The target is a late embryogenesis abundant protein from Chitinophaga.

Target sequence (residues named without a prefix): MKVCEGTFRMTILAIAAAIALSSCSFFKTPEARLPGKLAIKVFNITPQRPALRVTGVYYNPNNYGFTFTGGELDLRLDTFYLGHVKLDTVMNIPAHATFTVPVIVEPDFAKLGNSGINMADSVQVSFSGTMAGKVGWFSKKIDIKYQGKHFLDISF

Starting antibody Fv (heavy chain H: and light chain L:, each numbered sequentially): VH: QVHLQQSGAELMKPGASVKISCKATGYTITNSIVEWVKQRPGHGLEWLGEIIPQDGKTHYNEKFKGKATFTTDTSSNTAYMQLSSLTSEDSAVYYCSRMSYLDGVAYWGQGTSVTVSS VL: DIVMTQATPSIPVTPGESVSISCRSNKSLPDSDFSNGLYWFLQRPGQSPRLLIFRVSERASGVPDRFSGSGSGTAFTLRISRVEAADVGIYFCLQGSPYTATFGAGTKLELK

Here is the predicted structure of the unmutated complex.
């Protein structure tokens, strides 16, 4: 118990070593910081592959940095399944830092158009899946689940 | 398909420097962490360190700090390792590797043999 | 410094046998929110190493389920059920920690 508490007051290298020396769990899952008005870019990957870009905003509440090494997410608007996304992005995330993760999804636009979703009102945005991070050679898959009401700021 | 192509074998004299390349195809190198590994007969495998091409941050095994230097050139999608002040103990096969922690896939270059003759 | 010991340098096998390969560290490795940084690699003659197991027990993509990893603390095991001729080669464990990693000396799996 007390060994775990004493290890969090050190430098970045010492913080990583403190995690290695401690068997206690202090990793805090990054927090979604999505704005109330969520920007969604509609575009074509190719003329035959329309897509949406949604940029997630997150916060690292930990006293140490980590490397984001990818993720897999399922996205929904209300009850409509928007799609499955695989993120192959690597970036360093500092301690107590906000970071962004752009997400590209290729929904069935015909089914989305027929979904009955009122885009002029707030929409329940949901995503779930996993993210992966590492500190040195230590790695972790983190289960991610988010729900929140947002107005959609759709651009073309 | 992901592939790591390393530069060819090097025959070097003591005291020289050598630079080994590791060219990535099938993915963008900034979406990876590049690991460097040394293999000597009788000494097994040794981890030299890593570079994160997205921001160029490096982590060196303390034993090889000052011996090995990692860089990347994102325009050519290539990672480099330079070995300085070569001695016979630097004679080895050197590998670059890209690990995917989400997919559980590791890609390795074919290895670069460095021979330092006295 | 962490030292990883693979006490058995060579194991002769007959195809169809099951085999276990041991790897021990000189220091207890912490269990944390992050998985233990223990990896298993296979290197066949003339080839680059290939990842088999990461995070102690998670199989790499494309690795058959007859390979399994286990262990905690200072003792780790790679088990291979129904060994095939293609499984011959040298098996290395690697213990990674923040900003460093240490390989074991290897255990050679060879046909009787």
């Amino acid at each position: 118990m007390k060994v775990c508490e004493g290890t969090f007051r050190m430098t970045i290298l010492a913080i990583a070593a403190a995690i290695a020396l401690s068997s206690c769990s202090f990793f805090k899952t990054p927090e979604a910081r999505l704005p109330g008005k969520l920007a969604i870019k509609v575009f074509n990957i190719t003329p035959q592959r329309p897509a949406l870009r949604v940029t997630g905003v997150y916060y690292n509440p930990n006293n140490y940095g980590f490397t984001f090494t990818g993720g897999e997410l399922d996205l929904r608007l209300d009850t409509f399944y928007l799609g499955h996304v695989k993120l192959d992005t690597v970036m360093n995330i500092p301690a107590h830092a906000t970071f962004t993760v752009p997400v590209i999804v290729e929904p069935d636009f015909a089914k989305l158009g027929n979904s009955g979703i009122n885009m002029a009102d707030s929409v329940q945005v949901s995503f779930s899946g996993t993210m992966a991070g590492k500190v040195g050679w230590f790695s972790k898959k983190i289960d991610i689940k988010y729900q929140g009401k947002h107005f959609l700021d759709i651009s073309f | 398909q992901v592939h790591l192509q390393q530069s060819g074998a090097e025959l070097m004299k003591p005291g020289a420097s050598v630079k080994i390349s590791c060219k990535a195809t099938g993915y963008t190198i900034t979406n990876s962490i590049v690991e460097w590994v040394k293999q000597r007969p009788g000494h097994g495998l040794e981890w030299l360190g890593e570079i994160i091409p997205q921001d160029g941050k490096t982590h060196y095994n303390e034993k090889f700090k000052g011996k090995a230097t990692f860089t990347t050139d994102t325009s050519s999608n290539t990672a480099y390792m330079q070995l300085s002040s070569l001695t016979s103990e630097d004679s080895a096969v050197y590998y670059c590797s890209r690990m995917s922690y989400l997919d559980g896939v590791a890609y390795w270059g074919q290895g670069t043999s460095v021979t330092v003759s006295s | 410094d962490i030292v990883m010991t693979q006490a058995t340098p060579s194991i002769p096998v007959t195809p169809g046998e099951s085999v276990s390969i041991s790897c021990r560290s000189n220091k207890s490795l912490p269990d944390s929110d992050f998985s233990n940084g223990l990896y298993w690699f296979l290197q066949r003659p003339g080839q680059s190493p290939r990842l088999l197991i990461f995070r102690v027990s998670e199989r790499a993509s494309g690795v058959p389920d007859r390979f399994s990893g286990s262990g905690s603390g200072t003792a780790f095991t790679l088990r291979i059920s129904r060994v095939e001729a293609a499984d011959v080669g040298i098996y290395f464990c690697l213990q990674g920690s923040p900003y460093t990693a240490t390989f074991g000396a290897g255990t050679k799996l060879e046909l009787k």

Nothing here was measured; all structures and effects on binding are a model's predictions.

What does changing L:proline 98 to leucine do, given that the proline rests against the target's Phe138?

Result: Predicted binding is stronger, and this variant becomes the incumbent, the design on which edits build. Leucine keeps Phe138 and also reaches Val135, probably covering this hydrophobic patch better. Elsewhere, L:Asp33 gains a salt bridge to Lys140, while H:Glu50 loses one to Lys134.

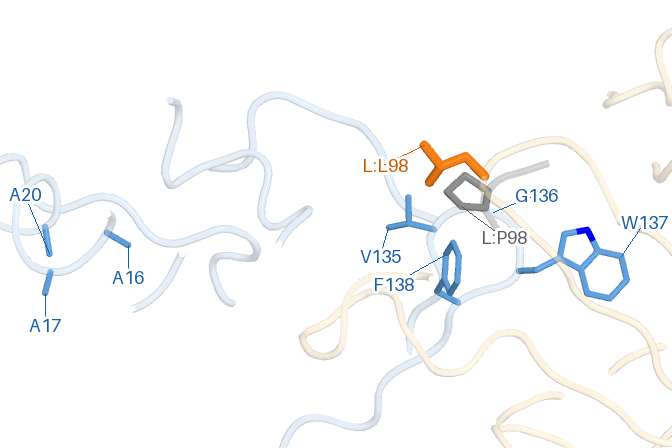
L:proline 98 to leucine, with the old side chain gray, the new one orange, and target residues including Val135 and Phe138 blue. Dashes in these pictures mark polar contacts in a single prediction; the text counts only contacts that most of the models share.

H:Glu35 touches Trp137, L:Phe34 lies against Val135 and Phe138, and L:Asn36 hydrogen-bonds to the Ser139 backbone. What follows from changing H:glutamate 35 to aspartate, L:phenylalanine 34 to valine and L:asparagine 36 to leucine?

Result: Computed binding goes down. Aspartate still meets Trp137, but valine contacts Lys140 instead of the hydrophobic patch, and leucine lacks the hydrogen bond. Either light-chain loss could be responsible.

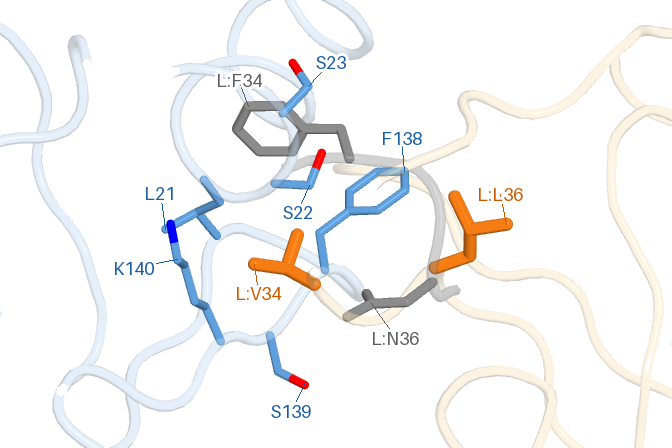
L:phenylalanine 34 to valine and L:asparagine 36 to leucine, near Phe138, Ser139 and Lys140.

Does it help to change H:aspartate 55 to serine, H:aspartate 103 to glutamate and L:leucine 98 to proline? The first hydrogen-bonds to Asn92, the second pairs with Lys86, and the third covers Val135 and Phe138.

Result: Predicted binding is much weaker. Serine only grazes Asn92, glutamate finds no steady partner, and proline gives up Val135. The Lys86 salt bridge disappears although the charge is kept, suggesting that it depends on side-chain length.

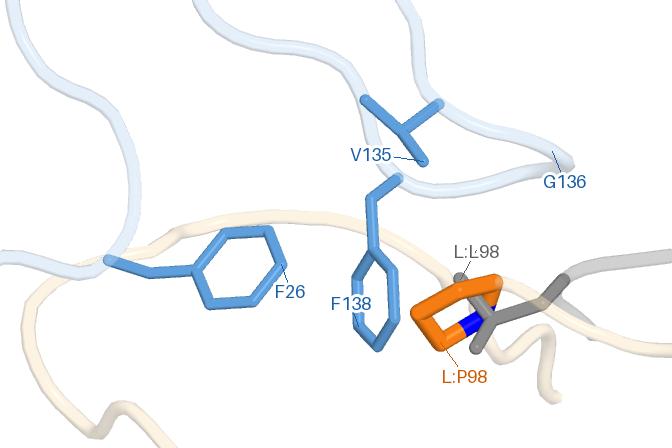
L:leucine 98 to proline, beside Val135 and Phe138.

L:Pro30 has no lasting target contact, L:Gly96 brushes Trp137 and Phe138, and L:Leu98 sits on Val135 and Phe138. How does the design respond to L:proline 30 to asparagine, L:glycine 96 to aspartate and L:leucine 98 to histidine?

Result: Computed binding drops sharply, and no reliable binding arrangement emerges. Bringing charged and polar groups against a hydrophobic surface is a plausible cause.

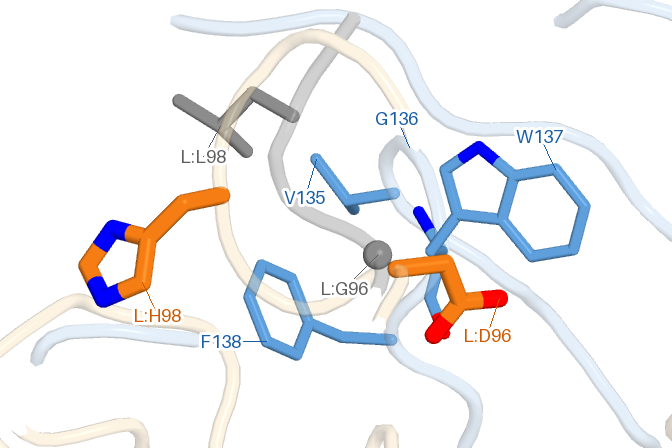
L:glycine 96 to aspartate and L:leucine 98 to histidine, overlaid on the incumbent's pose near Val135 through Phe138.

What about H:asparagine 31 to tryptophan, L:aspartate 33 to glutamate and L:asparagine 36 to tryptophan? H:Asn31 touches Asp88, L:Asp33 engages Phe26, the Phe27 backbone and Lys140, and L:Asn36 bonds to the Ser139 backbone.

Result: The combination is predicted to be deleterious. H:Trp31 reaches Thr89 and Val90, and L:Glu33 keeps the Lys140 salt bridge, but L:Trp36 merely skims Phe138. Losing the Ser139 bond, along with H:Gln54's contact with Met91, may outweigh the gains.

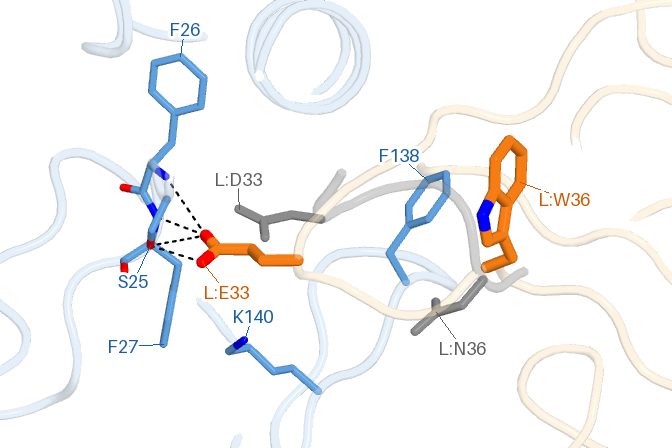
L:aspartate 33 to glutamate and L:asparagine 36 to tryptophan, with Ser25, Phe138 and Lys140.

L:Ser35 lightly touches Phe138, while L:Leu94 packs against Trp137. What happens on changing L:serine 35 to tyrosine and L:leucine 94 to threonine?

Result: Predicted binding is far weaker, and the antibody cannot be placed with confidence. Tyrosine may crowd the target strand, or the smaller, polar threonine may leave Trp137 poorly supported.

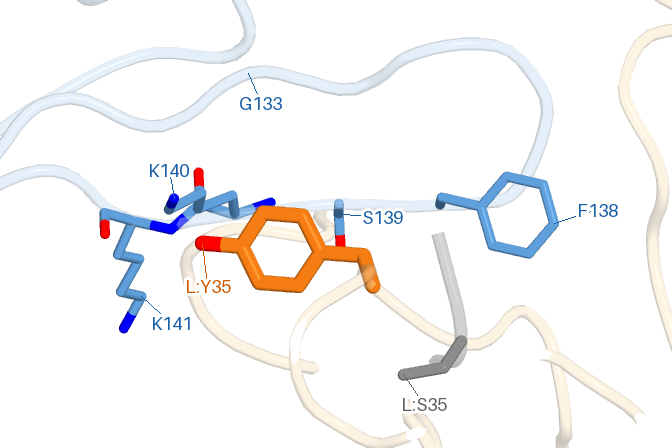
L:serine 35 to tyrosine, overlaid on the incumbent's pose beside Phe138 through Lys141.

How does a variant fare with H:asparagine 31 to arginine, L:serine 35 to methionine and L:tyrosine 39 to isoleucine? The old residues contact Asp88, graze Phe138 and lean on Trp137, respectively.

Result: Computed binding falls steeply, leaving the pose uncertain. Arginine could in principle pair with Asp88, but removing an aromatic neighbour of Trp137, or again enlarging L:Ser35, may cost more.

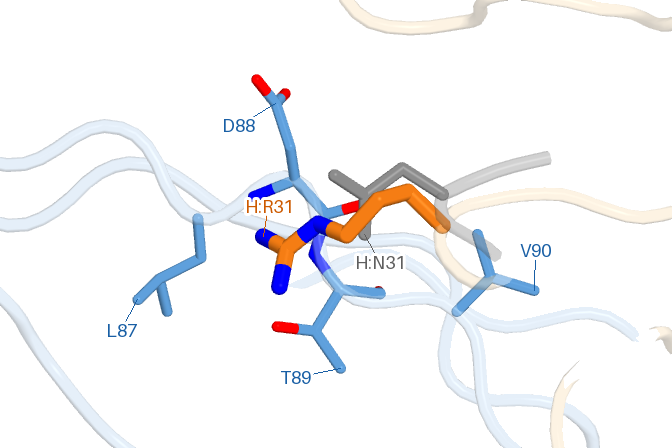
H:asparagine 31 to arginine, overlaid on the incumbent's pose near Asp88 and Thr89.

L:Ala101 also lies against Trp137. What is the effect of L:alanine 101 to methionine alone?

Result: This edit is predicted to be strongly deleterious, and it yields no trustworthy pose. Both side chains are nonpolar, so size is the likely problem: methionine may occupy space that Trp137 needs.

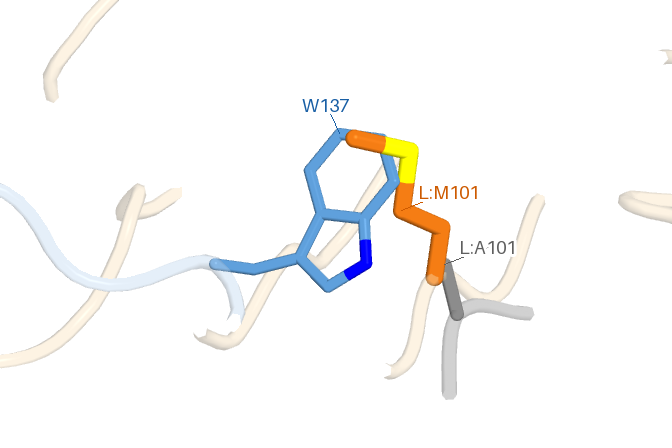
L:alanine 101 to methionine, overlaid on the incumbent's pose next to Trp137.

H:Gln54 rests on Met91, whereas L:Pro30 has no consistent partner. What comes of H:glutamine 54 to isoleucine with L:proline 30 to leucine?

Result: Predicted binding is weaker. Isoleucine leaves Met91 and scarcely reaches Val90, while leucine makes no steady contact. Packing by H:Ile33 on Val90 and by H:Asp55 on Asn92 is also lost, so a branched side chain may fit this strand less well than flexible glutamine.

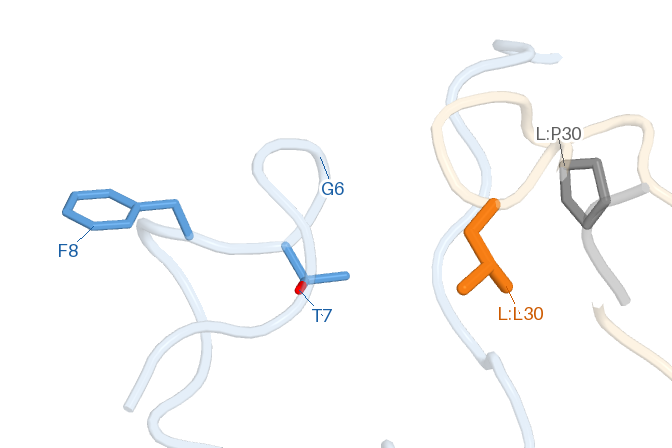
L:proline 30 to leucine, with Gly6, Thr7 and Phe8.

Is anything gained by changing H:aspartate 55 to asparagine and H:tyrosine 101 to leucine? The aspartate hydrogen-bonds to Asn92, and the tyrosine spans Thr69, Lys134 and Ser139.

Result: Computed binding goes down a long way, with no dependable structure to inspect. Leucine may be unable to replace the broad ring, and asparagine alters charge and hydrogen bonding, but the two effects cannot be separated.

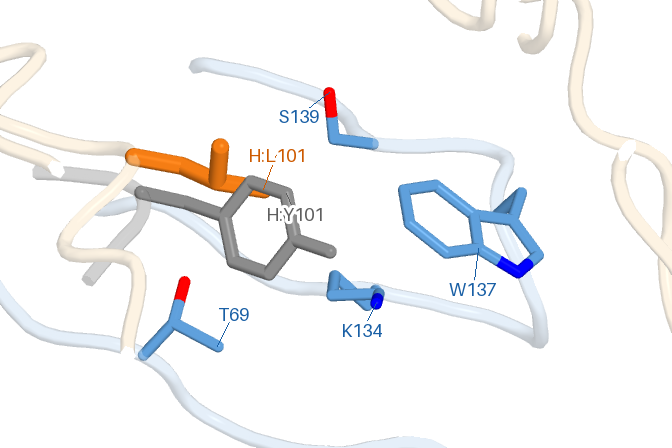
H:tyrosine 101 to leucine, among Thr69, Lys134, Trp137 and Ser139.

With H:Gln54 on Met91 and L:Leu98 on Val135 and Phe138, what do H:glutamine 54 to tryptophan and L:leucine 98 to phenylalanine bring?

Result: The pair is predicted to be highly deleterious, and the binding mode becomes unclear. One or both sites may lack room for a rigid aromatic ring.

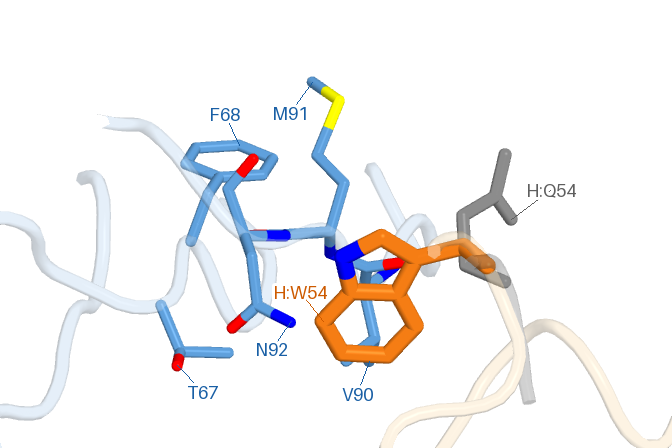
H:glutamine 54 to tryptophan, overlaid on the incumbent's pose near Val90, Met91 and Asn92.

What if the edits are H:glutamine 54 to valine, L:asparagine 36 to glycine and L:leucine 98 to proline? These residues contact Met91, the Ser139 backbone, and Val135 with Phe138, respectively.

Result: Predicted binding weakens. Valine loses Met91, glycine loses the hydrogen bond, and proline holds only Val135. The smaller side chains probably leave a looser interface, though no single edit can be blamed.

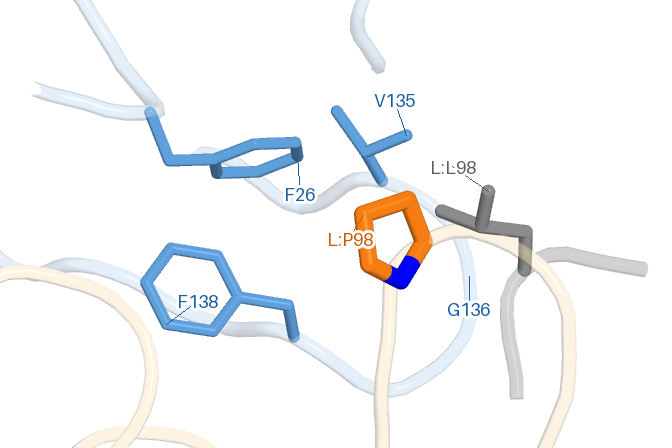
L:leucine 98 to proline, near Phe26, Val135 and Phe138.

L:Asp33 touches Phe26, bonds to the Phe27 backbone and pairs with Lys140, while L:Leu98 covers Val135 and Phe138. How do L:aspartate 33 to lysine and L:leucine 98 to proline compare?

Result: Computed binding goes down. Lysine lies along Phe26, Phe27 and Lys140 without the polar bonds, and proline meets Val3 and Phe138 but not Val135. Repulsion from Lys140 and the loss of leucine may both contribute.

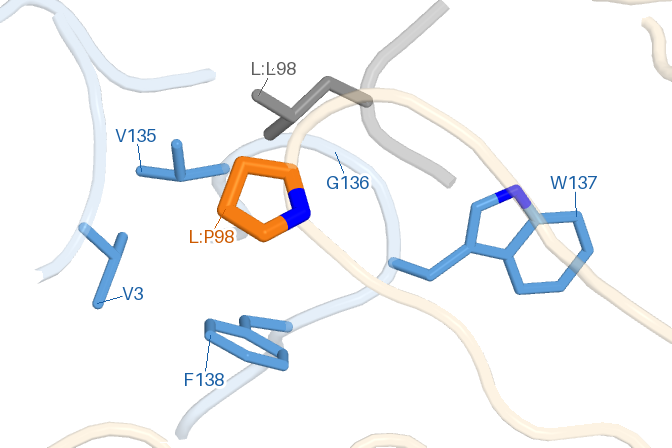
L:leucine 98 to proline, with Val3, Val135 and Phe138.

L:Phe34 nestles against Val135 and Phe138. Does adding a hydroxyl, through L:phenylalanine 34 to tyrosine, make a difference?

Result: Predicted binding is weaker, so the incumbent still differs from the start only by L:Leu98. Tyrosine keeps both partners and adds Phe27, Ser139 and Lys140, so the contacts do not explain the decline. One possibility is the cost of burying a hydroxyl away from water.

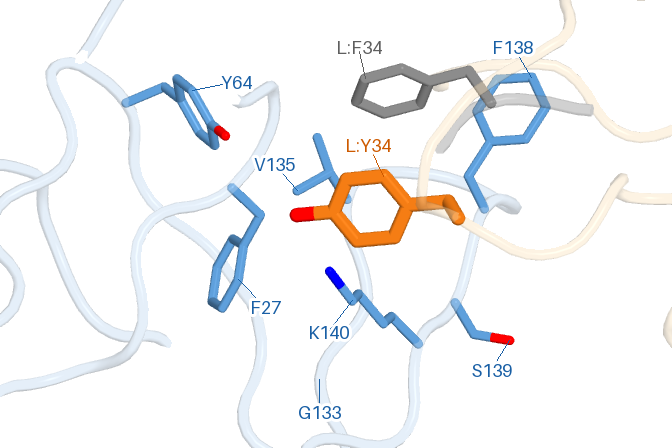
L:phenylalanine 34 to tyrosine, among Phe27, Val135, Phe138 and Lys140.

What happens with H:serine 100 to asparagine, H:leucine 102 to tyrosine and L:threonine 100 to glutamine? The serine has no stable target contact, the leucine lies over Gly70, Gly71 and Lys86, and the threonine just reaches Trp137.

Result: Computed binding goes up, and all three edits join the incumbent. H:Tyr102 stays over the glycines, extends to Glu72, Thr130, Met131, Ala132 and Lys141, and hydrogen-bonds to Thr130 and, through its own backbone, to Lys141. The other new residues make only glancing contact, while salt bridges form from H:Glu50 to Lys134 and L:Glu58 to Lys141. A flat ring plausibly suits the open surface above glycines, although tyrosine is not tested alone.

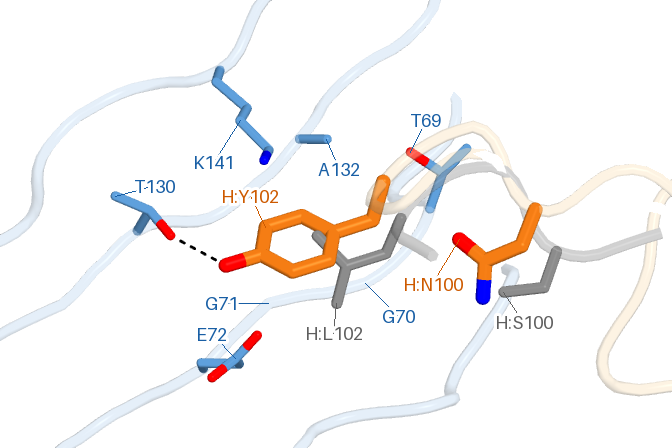
H:leucine 102 to tyrosine and H:serine 100 to asparagine, near Thr69, Gly70, Gly71, Thr130 and Lys141.

Neither H:Met99 nor H:Ala106 keeps in contact with the target. What results from H:methionine 99 to isoleucine and H:alanine 106 to serine?

Result: The pair is predicted to be beneficial and is carried forward. Neither new residue steadily touches the target; elsewhere, L:Ser32 gains a hydrogen bond to the Ala20 backbone and H:Glu50 loses its salt bridge. Direct contacts give no explanation, though the edits might adjust the loop carrying H:Tyr101 and H:Tyr102.

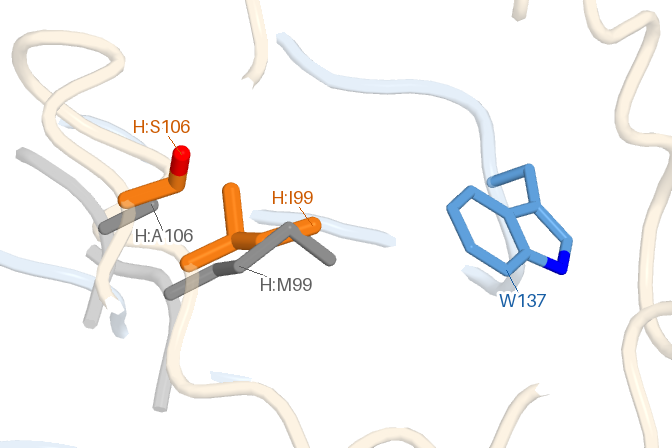
H:methionine 99 to isoleucine and H:alanine 106 to serine, shown with Trp137.

L:Arg55 hydrogen-bonds to Ser139 but sits near the like-charged Lys141, and L:Leu94 supports Trp137. What is the effect of L:arginine 55 to histidine with L:leucine 94 to tryptophan?

Result: Predicted binding is much weaker. Histidine keeps a bond to Ser139 and removes the close like charges, but L:Trp94 hardly meets Trp137, which also loses its packing against H:Glu35 and H:Tyr101. The bulky ring probably disrupts that pocket, though histidine may share the blame.

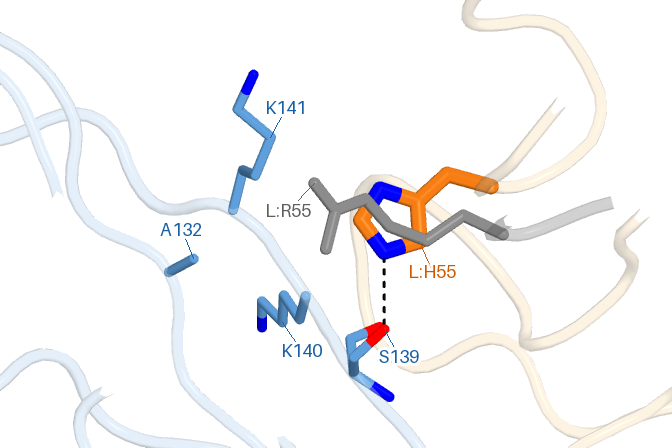
L:arginine 55 to histidine, beside Ser139, Lys140 and Lys141.

The best design overall combines L:proline 98 to leucine, L:threonine 100 to glutamine, H:methionine 99 to isoleucine, H:serine 100 to asparagine, H:leucine 102 to tyrosine and H:alanine 106 to serine. Its predicted binding is far stronger than that of the starting antibody, and its interface is modelled with confidence.

Final sequence: VH: QVHLQQSGAELMKPGASVKISCKATGYTITNSIVEWVKQRPGHGLEWLGEIIPQDGKTHYNEKFKGKATFTTDTSSNTAYMQLSSLTSEDSAVYYCSRINYYDGVSYWGQGTSVTVSS VL: DIVMTQATPSIPVTPGESVSISCRSNKSLPDSDFSNGLYWFLQRPGQSPRLLIFRVSERASGVPDRFSGSGSGTAFTLRISRVEAADVGIYFCLQGSLYQATFGAGTKLELK

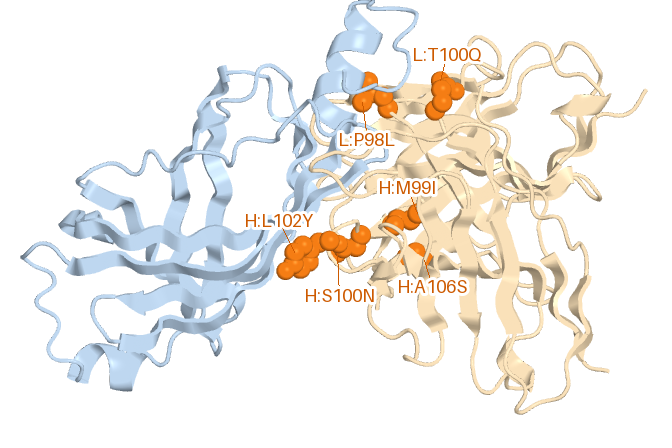
The whole final complex, with the target pale blue, the binder pale orange, and side chains that differ from the start as orange spheres.

The predictions favor a binder that fits closely around the target's Trp137, using H:Glu35, H:Trp47, H:Tyr101, L:Tyr39, L:Leu94 and a small residue at L:101. On the neighbouring Val135 and Phe138 patch they prefer leucine at L:98 and phenylalanine at L:34. Single edits support the choices at L:34, L:98 and L:101, making these the clearest lessons.

Grouped edits suggest further preferences: tyrosine at H:102 across Gly70 and Gly71, short acidic side chains at H:103 for Lys86 and H:55 for Asn92, and glutamine at H:54 against Met91. H:Ile99 and H:Ser106 are favored together despite making no steady contact. The predictions discourage extra bulk around Trp137 or at L:35, polar groups on the hydrophobic patch, and replacing L:Asn36 near Ser139. Additional contacts alone do not ensure stronger predicted binding.